The target is an arsenate reductase from Flavobacteriales.

Target sequence: MKFNHNIFLHNPRCRKSREAVEFLKFHNLNFETLLYMKDGLEINQLKEIIDKLNVNPIDLVRRQEKIWKENYISKKLSDNEIIDLLHKYSNLIKRPIFISNDKATIAIPPEEINKII

Starting minibinder: GETIESVYDEYGLSPAEYAQDLIERAMEELRARGEPVTEESVSRVARRLAAEIAEEYGGPLSPAEERELEEAVRRLLRIILSQ

The two are predicted to dock like this:
């Protein structure tokens, strides 16, 4: 999938993801939902997301996840190595993420969405 | 004794967050209906809520993931109700 429209990366098991979806619906925004925990994200999609967020790959990592704390917290990883881990372990990806064309945001609070639409 | 933090350390951030969210939603629903908040009632409502989320997500957790979630819910709930 190419990210040239409004896309919400949804994890239904995450309260903040559900709150962001309700915000989108309440404001009648058109968007496509991507269930990335089920379908995964391709390496090129992750690179595109990081670019649109305007962050470094490490900034997208949920560092308190057990897999990270036990295996990677003390390692010096390249950007590509971090992206490979985000690809392999979707729970490591910070959430929720909303994409609007060439920009993206972490929607905490959901009102952050307003800044990029 | 066991603490909320120690359960988070054992199961990891995502499973523990989900378990805690289910507990909080279950307690909120029970209080709104004027029903008692007990280990049994919260666990029952949390299981129903988890089933509803699994339907939206397109299928259940694996049996191993479900056992882990149920255990995390039980352990977190016992801590919360003991406070």
């Amino acid at each position: 999938m190419k990210f040239n429209h409004n896309i919400f990366l949804h994890n239904p098991r995450c309260r903040k993801s559900r709150e962001a979806v309700e915000f989108l619906k309440f404001h009648n925004l058109n968007f496509e939902t991507l269930l990335y925990m089920k379908d995964g994200l391709e390496i090129n999609q992750l690179k595109e997301i990081i670019d649109k967020l305007n962050v470094n790959p490490i900034d997208l990592v949920r560092r308190q996840e057990k897999i990270w704390k036990e295996n990677y917290i003390s390692k010096k990883l390249s950007d590509n190595e971090i992206i490979d881990l985000l690809h392999k372990y979707s729970n490591l990806i910070k959430r929720p993420i909303f994409i609007s064309n060439d920009k993206a945001t972490i929607a905490i609070p959901p009102e952050e969405i307003n800044k990029i639409i | 004794g066991e603490t909320i933090e120690s359960v988070y350390d054992e199961y990891g951030l995502s499973p523990a967050e989900y378990a805690q969210d289910l507990i909080e939603r279950a307690m909120e629903e029970l209080r709104a209906r004027g029903e008692p908040v007990t280990e049994e009632s919260v666990s029952r409502v949390a299981r129903r809520l988890a089933a509803e989320i699994a339907e939206e997500y397109g299928g259940p957790l694996s049996p191993a993931e479900e056992r882990e979630l149920e255990e995390a819910v039980r352990r977190l709930l016992r801590i919360i109700l003991s406070q």

All structures and binding effects here are predicted by computer, not measured.

What happens to target engagement if the binder's Tyr11, a first-helix residue that only grazes the target's Lys66, changes to Phe? It is predicted to weaken sharply, and the variant finds no reliable pose. Only a hydroxyl is removed, and so faint a contact doesn't explain the loss.

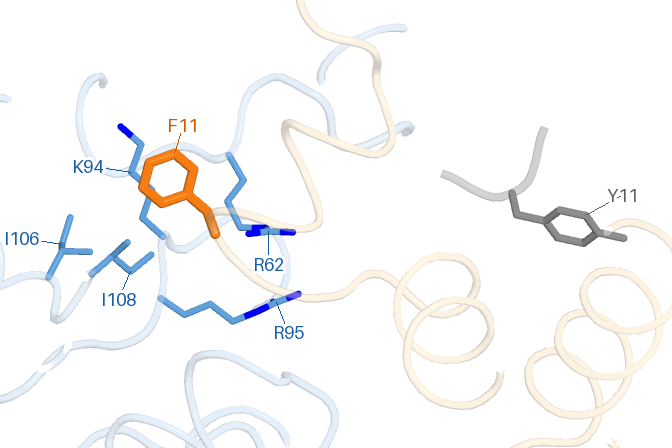
Tyr11 to Phe is overlaid on the parent's pose near the target's Arg62, Lys94 and Arg95, with the old side chain gray, the new one orange and target residues blue. In every panel, a dashed line is a polar contact in that particular model; the discussion ignores those that don't recur across predictions.

Is Asp21 to Ser better, worse or a tie? This second-helix aspartate rests against the target's Arg15 and forms a salt bridge with its Arg18. The prediction is far worse, with no dependable placement on the target. Neutral serine probably cannot stand in for a negative charge beside two arginines.

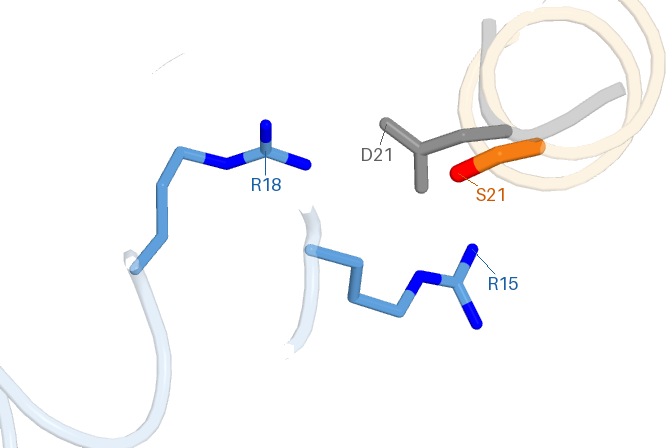
Asp21 to Ser is overlaid on the parent's pose beside the target's Arg15 and Arg18.

Would a variant with Ser14 to Asn, Glu17 to His, Glu24 to Met and Gly58 to Ile be preferred over the parent sequence? Ser14 hydrogen-bonds to the target's Glu65 and Arg95, Glu17 pairs with its Arg62 and Arg95, and Glu24 with its Arg15. Gly58, in a loop, has no lasting contact. No, the parent is expected to bind far better, and the variant's pose is uncertain. Removing two acids that face arginines is a plausible cause, though no replacement is isolated.

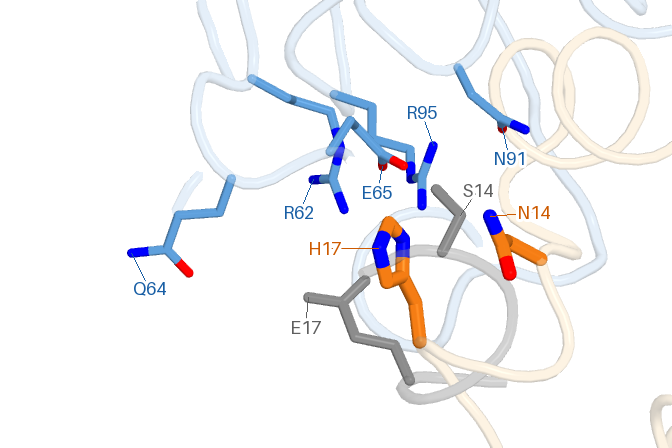
Ser14 to Asn and Glu17 to His are overlaid on the parent's pose near the target's Arg62, Glu65 and Arg95.

Should the combination of Ser14 to Ala, Asp21 to Glu, Ile53 to Val and Leu61 to Met be avoided? Ser14 and Asp21 make the polar contacts just described, while third-helix Ile53 leans on the target's Pro12 and the loop residue Leu61 on its Arg13. Yes, predicted binding drops, and no clear pose emerges. Each change is modest, but a lost hydroxyl and several altered side-chain shapes may add up.

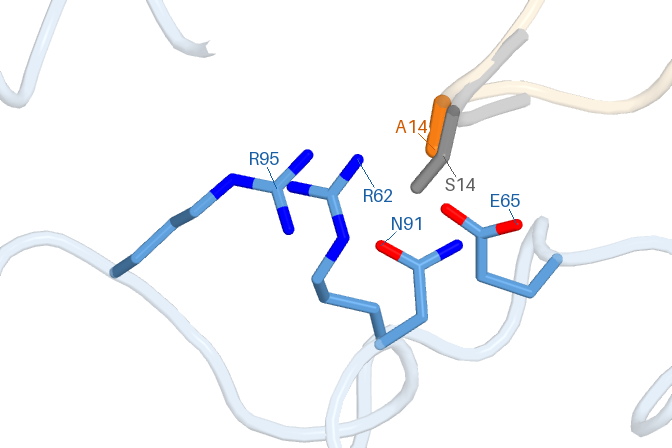
Ser14 to Ala is shown with the target's Arg62, Glu65, Asn91 and Arg95.

Does Glu24 to Gln, at the second-helix salt bridge with the target's Arg15, improve or worsen binding? It worsens modelled binding greatly, leaving no trustworthy pose. Glutamine has nearly the shape of glutamate without the charge, which suggests that charge is what matters here.

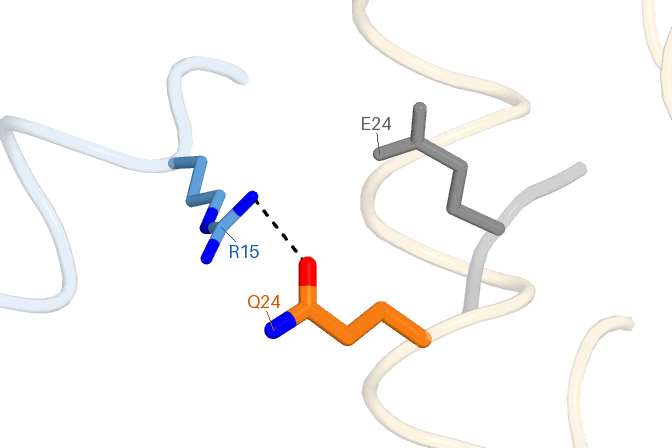
Glu24 to Gln is shown with the target's Arg15.

What follows from Leu13 to Ile together with Glu17 to Leu? Leu13, in the second helix, lies against the target's Arg62, Gln64 and Glu65, and Glu17 bridges its Arg62 and Arg95. Engagement is predicted to be much weaker, and the binder no longer settles convincingly. Leucine cannot pair with arginines as Glu17 does, although isoleucine's branching could also contribute.

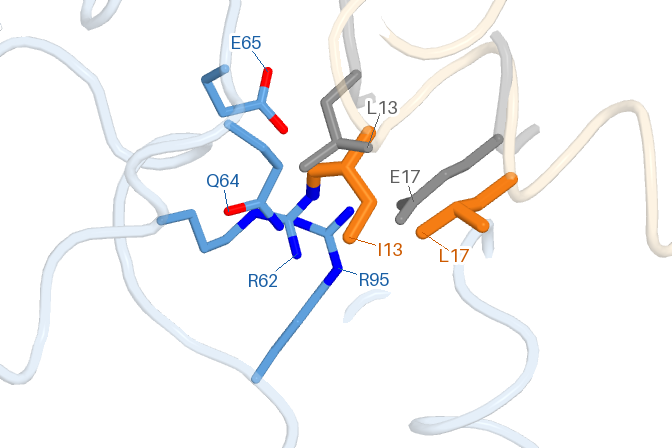
Leu13 to Ile and Glu17 to Leu are shown with the target's Arg62, Gln64, Glu65 and Arg95.

Where does Leu13 to Tyr land: better, worse or tied? It replaces the same leucine that covers the target's Arg62, Gln64 and Glu65. The computed result is far better, and this variant becomes the parent sequence. Tyr13 sits against Gln64 and Glu65, while the binder's Glu56 gains a hydrogen bond to the target's His10 and a contact with its Pro12. A broad ring with a polar tip may suit this polar surface and help seat the whole binder.

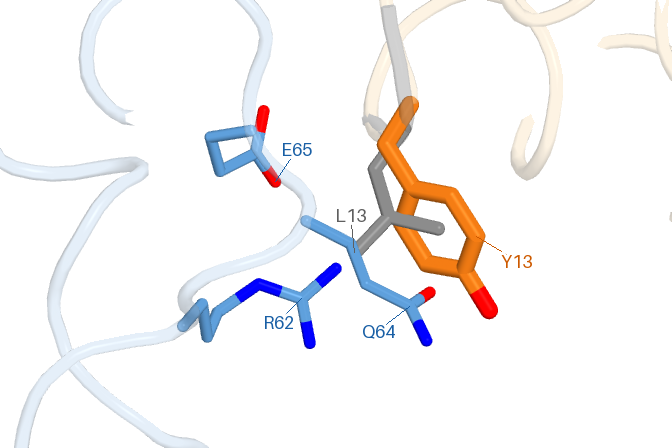
Leu13 to Tyr is shown with the target's Arg62, Gln64 and Glu65.

Would Ser14 to Val with Glu24 to Leu be preferable to the new parent? Ser14 now hydrogen-bonds to the target's Glu65, Asn91 and Arg95, and Glu24 still pairs with its Arg15. No, the parent is predicted to bind much better, and the variant lacks a credible pose. Both new side chains are hydrophobic and face polar partners. Losing the Glu24 charge could be enough, judging by the glutamine round.

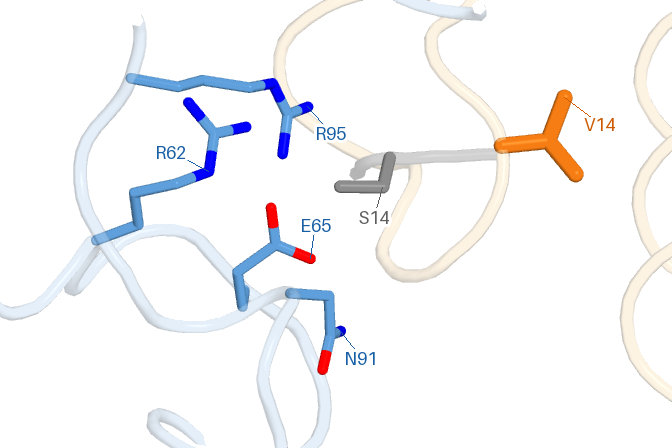
Ser14 to Val is shown with the target's Arg62, Glu65, Asn91 and Arg95.

Is Ile53 to Leu with Gly59 to Trp a pair to avoid? Ile53 touches the target's Pro12 and Arg13, and Gly59, in the loop after the third helix, hydrogen-bonds to that arginine through its backbone. No, it boosts predicted binding, and both replacements are carried forward.

Leu53 keeps the same partners. Trp59 retains the backbone bond and spreads across the target's Pro12, Arg13, Met37 and Lys38. The binder's Tyr57 leaves Arg13 and gains the target's His10, Leu35 and Lys38, while Glu56 loses its recent contacts. The large indole plausibly covers surface that glycine leaves bare, though Leu53 may share the credit.

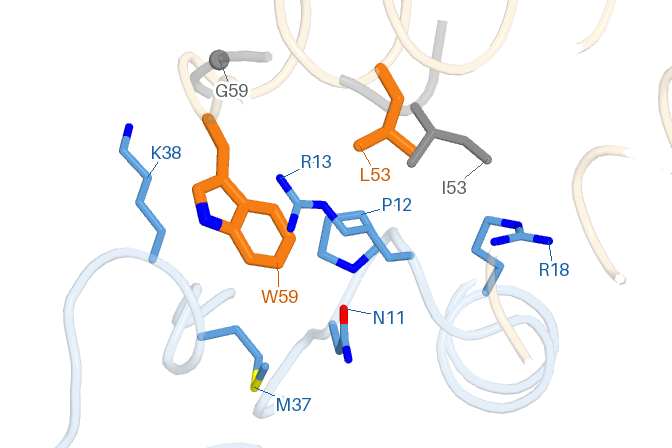
Gly59 to Trp and Ile53 to Leu are shown with the target's Pro12, Arg13, Met37 and Lys38.

Do Glu17 to Tyr, Leu53 to Tyr, Tyr57 to Arg and Gly58 to Leu together help or hurt? Glu17 pairs with the target's Arg62 and Arg95, Leu53 touches its Pro12 and Arg13, and Tyr57 its His10, Pro12 and Leu35. The backbones of Tyr57 and Gly58 both bond to its Lys38. They hurt predicted binding badly, and the pose becomes unreliable. Removing an acid and adding an arginine probably suits this basic surface poorly, and the extra bulk may crowd it.

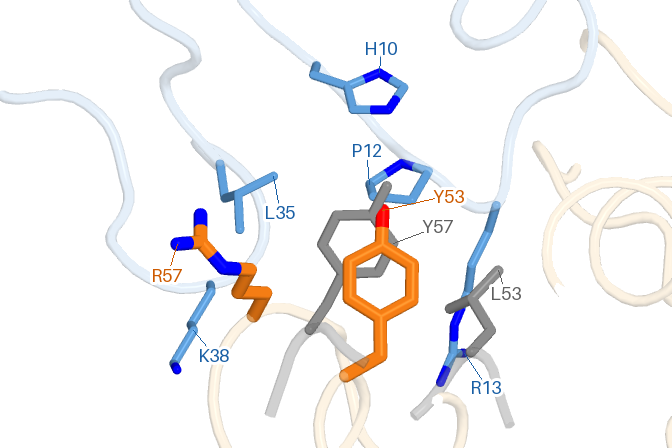
Tyr57 to Arg and Leu53 to Tyr are shown with the target's His10, Pro12, Arg13, Leu35 and Lys38.

What is the consequence of Trp59 to Tyr, where the indole spans the target's Pro12, Arg13, Met37 and Lys38? Engagement is expected to weaken. Tyr59 keeps the last three partners and adds a hydrogen bond to the backbone of Met37, but loses Pro12. The larger ring's coverage seems to be worth more than the extra bond.

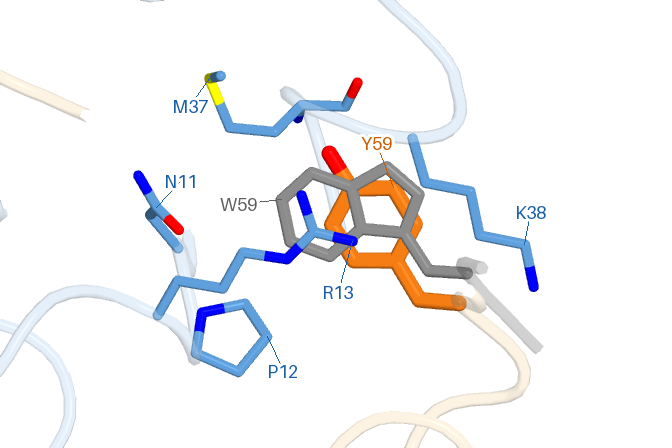
Trp59 to Tyr is shown with the target's Pro12, Arg13, Met37 and Lys38.

Do Tyr13 to Glu, Ser14 to Glu, Glu52 to Arg and Leu53 to Ile come out better, worse or level? Tyr13 rests on the target's Gln64, and Ser14 contacts its Glu65, Asn91 and Arg95. Third-helix Glu52 has no regular partner, and Leu53 meets the target's Pro12 and Arg13. They come out worse in the prediction.

Glu13 contacts Gln64 and Glu65. Glu14 bonds to the target's Asn11 and forms a salt bridge with Arg95, but sits near the like-charged Glu65. Arg52 stays uninvolved, Ile53 keeps only Pro12, and Tyr57 loses its bond to the target's Lys38. Trading the ring at position 13 for an acid beside Glu65 is one possible cause.

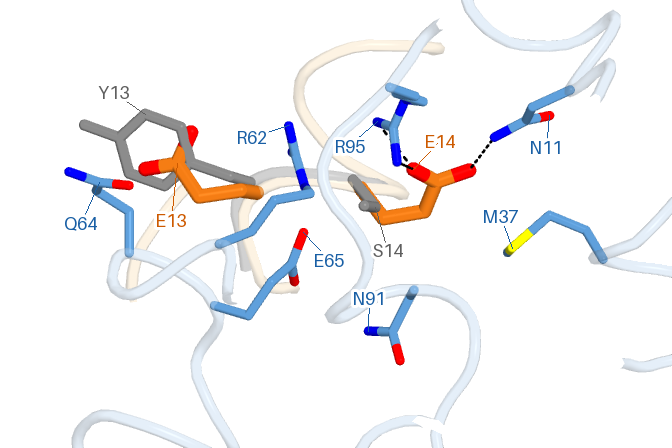
Ser14 to Glu and Tyr13 to Glu are shown with the target's Asn11, Gln64, Glu65 and Arg95.

Would Tyr13 to Gln with Tyr57 to Gln beat the parent sequence? The first ring lies on the target's Gln64, the second on its His10, Pro12 and Leu35. No, the parent has the stronger modelled binding. Gln13 touches the target's Arg62 and Gln64, making a backbone-to-backbone bond with the latter. Gln57 keeps Pro12 and the backbone bond to Lys38 but gives up His10 and Leu35, and the binder's Gly58 loses its Lys38 bond. Slender glutamines probably cover less surface than the rings.

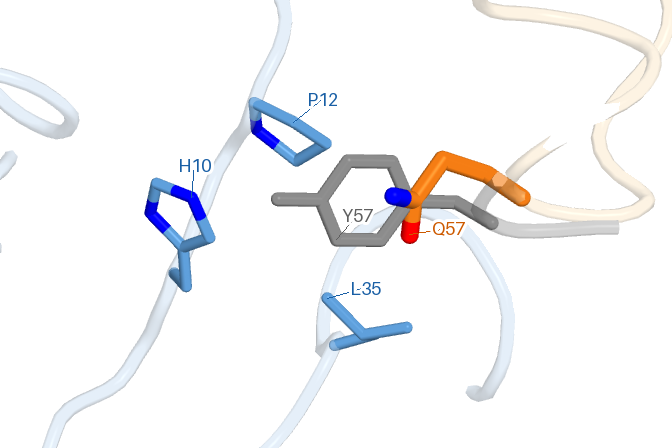
Tyr57 to Gln is shown with the target's His10, Pro12 and Leu35.

Should one steer clear of Asp21 to Glu, at the salt bridge with the target's Arg18? Yes, computed binding falls. Glu21 keeps that bridge and also touches the target's Arg15, so the contacts don't account for the decline. Taken with the serine round, it suggests that both charge and short reach matter here.

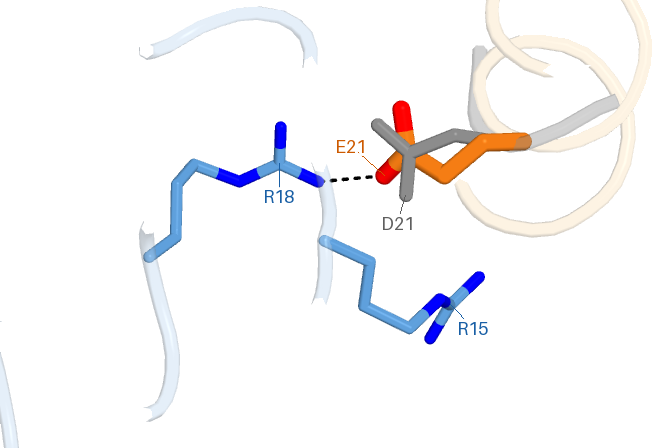
Asp21 to Glu is shown with the target's Arg15 and Arg18.

Does Arg25 to Met with Leu53 to Ile strengthen or weaken binding? Second-helix Arg25 sits near the target's like-charged Arg18, and Leu53 touches its Pro12 and Arg13. Neither; the prediction is about neutral, so the parent sequence stays. Met25 lies against Arg18, and Ile53 exchanges Arg13 for Arg18. The binder's Asp21 gains the target's Arg15 and the binder's own Glu65 pairs with Arg13, while Tyr57 loses its Lys38 bond. The gains and losses may simply cancel.

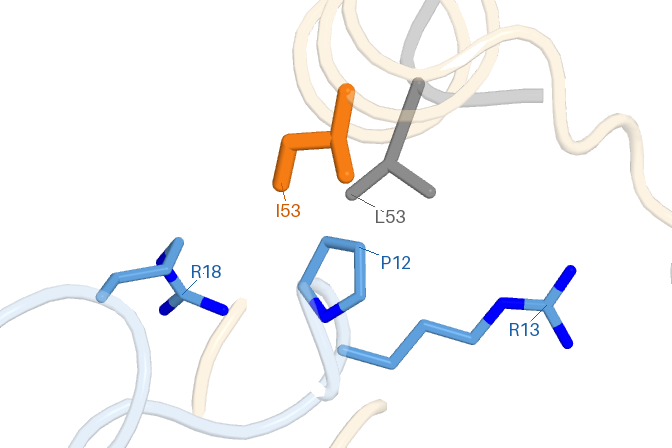
Leu53 to Ile is shown with the target's Pro12, Arg13 and Arg18.

How does engagement respond to Trp59 to Tyr plus Leu61 to Asp? Both loop residues lie on the target's Arg13, and Trp59 also covers its Pro12, Met37 and Lys38. It is predicted to be weaker. Asp61 forms a salt bridge with Arg13 and Asp21 gains the target's Arg15, but Tyr59 touches only Lys38, and Tyr57 loses its bond to that lysine. The new charge pair apparently does not make up for the lost packing.

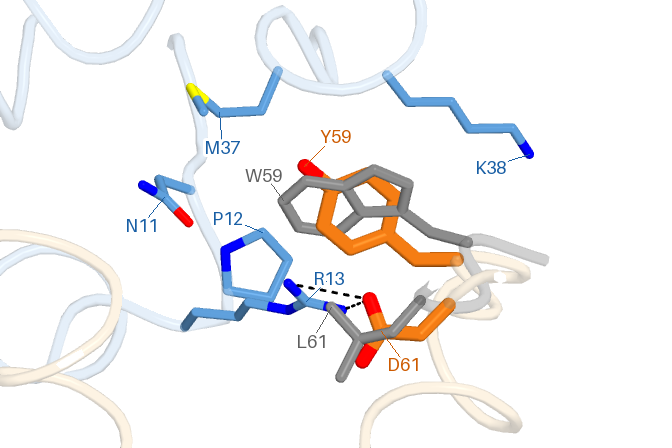
Trp59 to Tyr and Leu61 to Asp are shown with the target's Pro12, Arg13, Met37 and Lys38.

Is a variant with Glu10 to Arg, Ser14 to Glu, Ala50 to Met and Ala72 to Val better, worse or a tie? The backbone of first-helix Glu10 bonds to the target's Lys66, and Ser14 contacts its Glu65, Asn91 and Arg95. The alanines, in the third and fourth helices, have no consistent target contact. It is predicted to be better, and all four replacements are kept.

Arg10 preserves the backbone bond, while Met50 and Val72 stay out of the interface. Glu14 bonds to the target's Asn11, touches Met37 and Asn91, and forms a salt bridge with Arg95, despite the nearby Glu65. That reach may help, but Glu14 also appeared in a losing combination and is never tested alone.

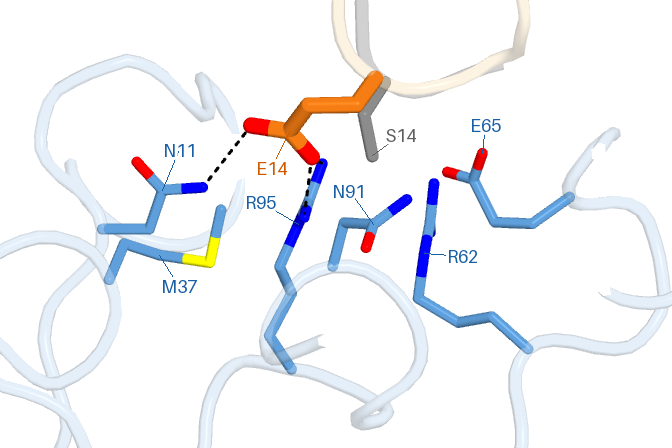
Ser14 to Glu is shown with the target's Asn11, Met37, Glu65, Asn91 and Arg95.

This last variant is the best overall, with a confidently modelled interface and far better predicted binding than the start. It carries Arg10, Tyr13, Glu14, Met50, Leu53, Trp59 and Val72.

Final sequence: GETIESVYDRYGYEPAEYAQDLIERAMEELRARGEPVTEESVSRVARRLMAELAEEYGWPLSPAEERELEEVVRRLLRIILSQ

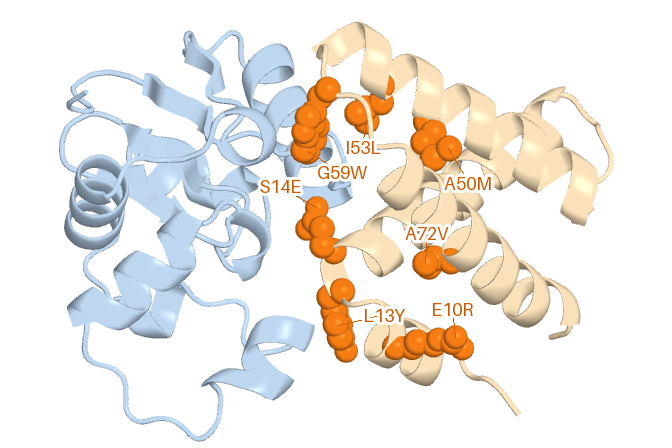
The final complex shows the target in pale blue, the binder in pale orange and side chains that differ from the start as orange spheres.

Against this target, the predictions favor acids facing its arginines: Asp21 at Arg15 and Arg18, Glu24 at Arg15, and, on less direct evidence, Glu17 at Arg62 and Arg95. Position 14 accepts a glutamate that reaches Arg95. The binder's Asp9 also pairs with the target's Lys69, though it is never varied.

They also favor broad aromatic side chains: Tyr13 on the target's Gln64, Trp59 across its Pro12, Arg13, Met37 and Lys38, and probably Tyr57 over its His10, Pro12 and Leu35, with Leu53 and Leu61 packed alongside. The changes they argue against are neutralizing the second helix's arginine-facing acids, lengthening Asp21, shrinking those rings and removing the hydroxyl of Tyr11.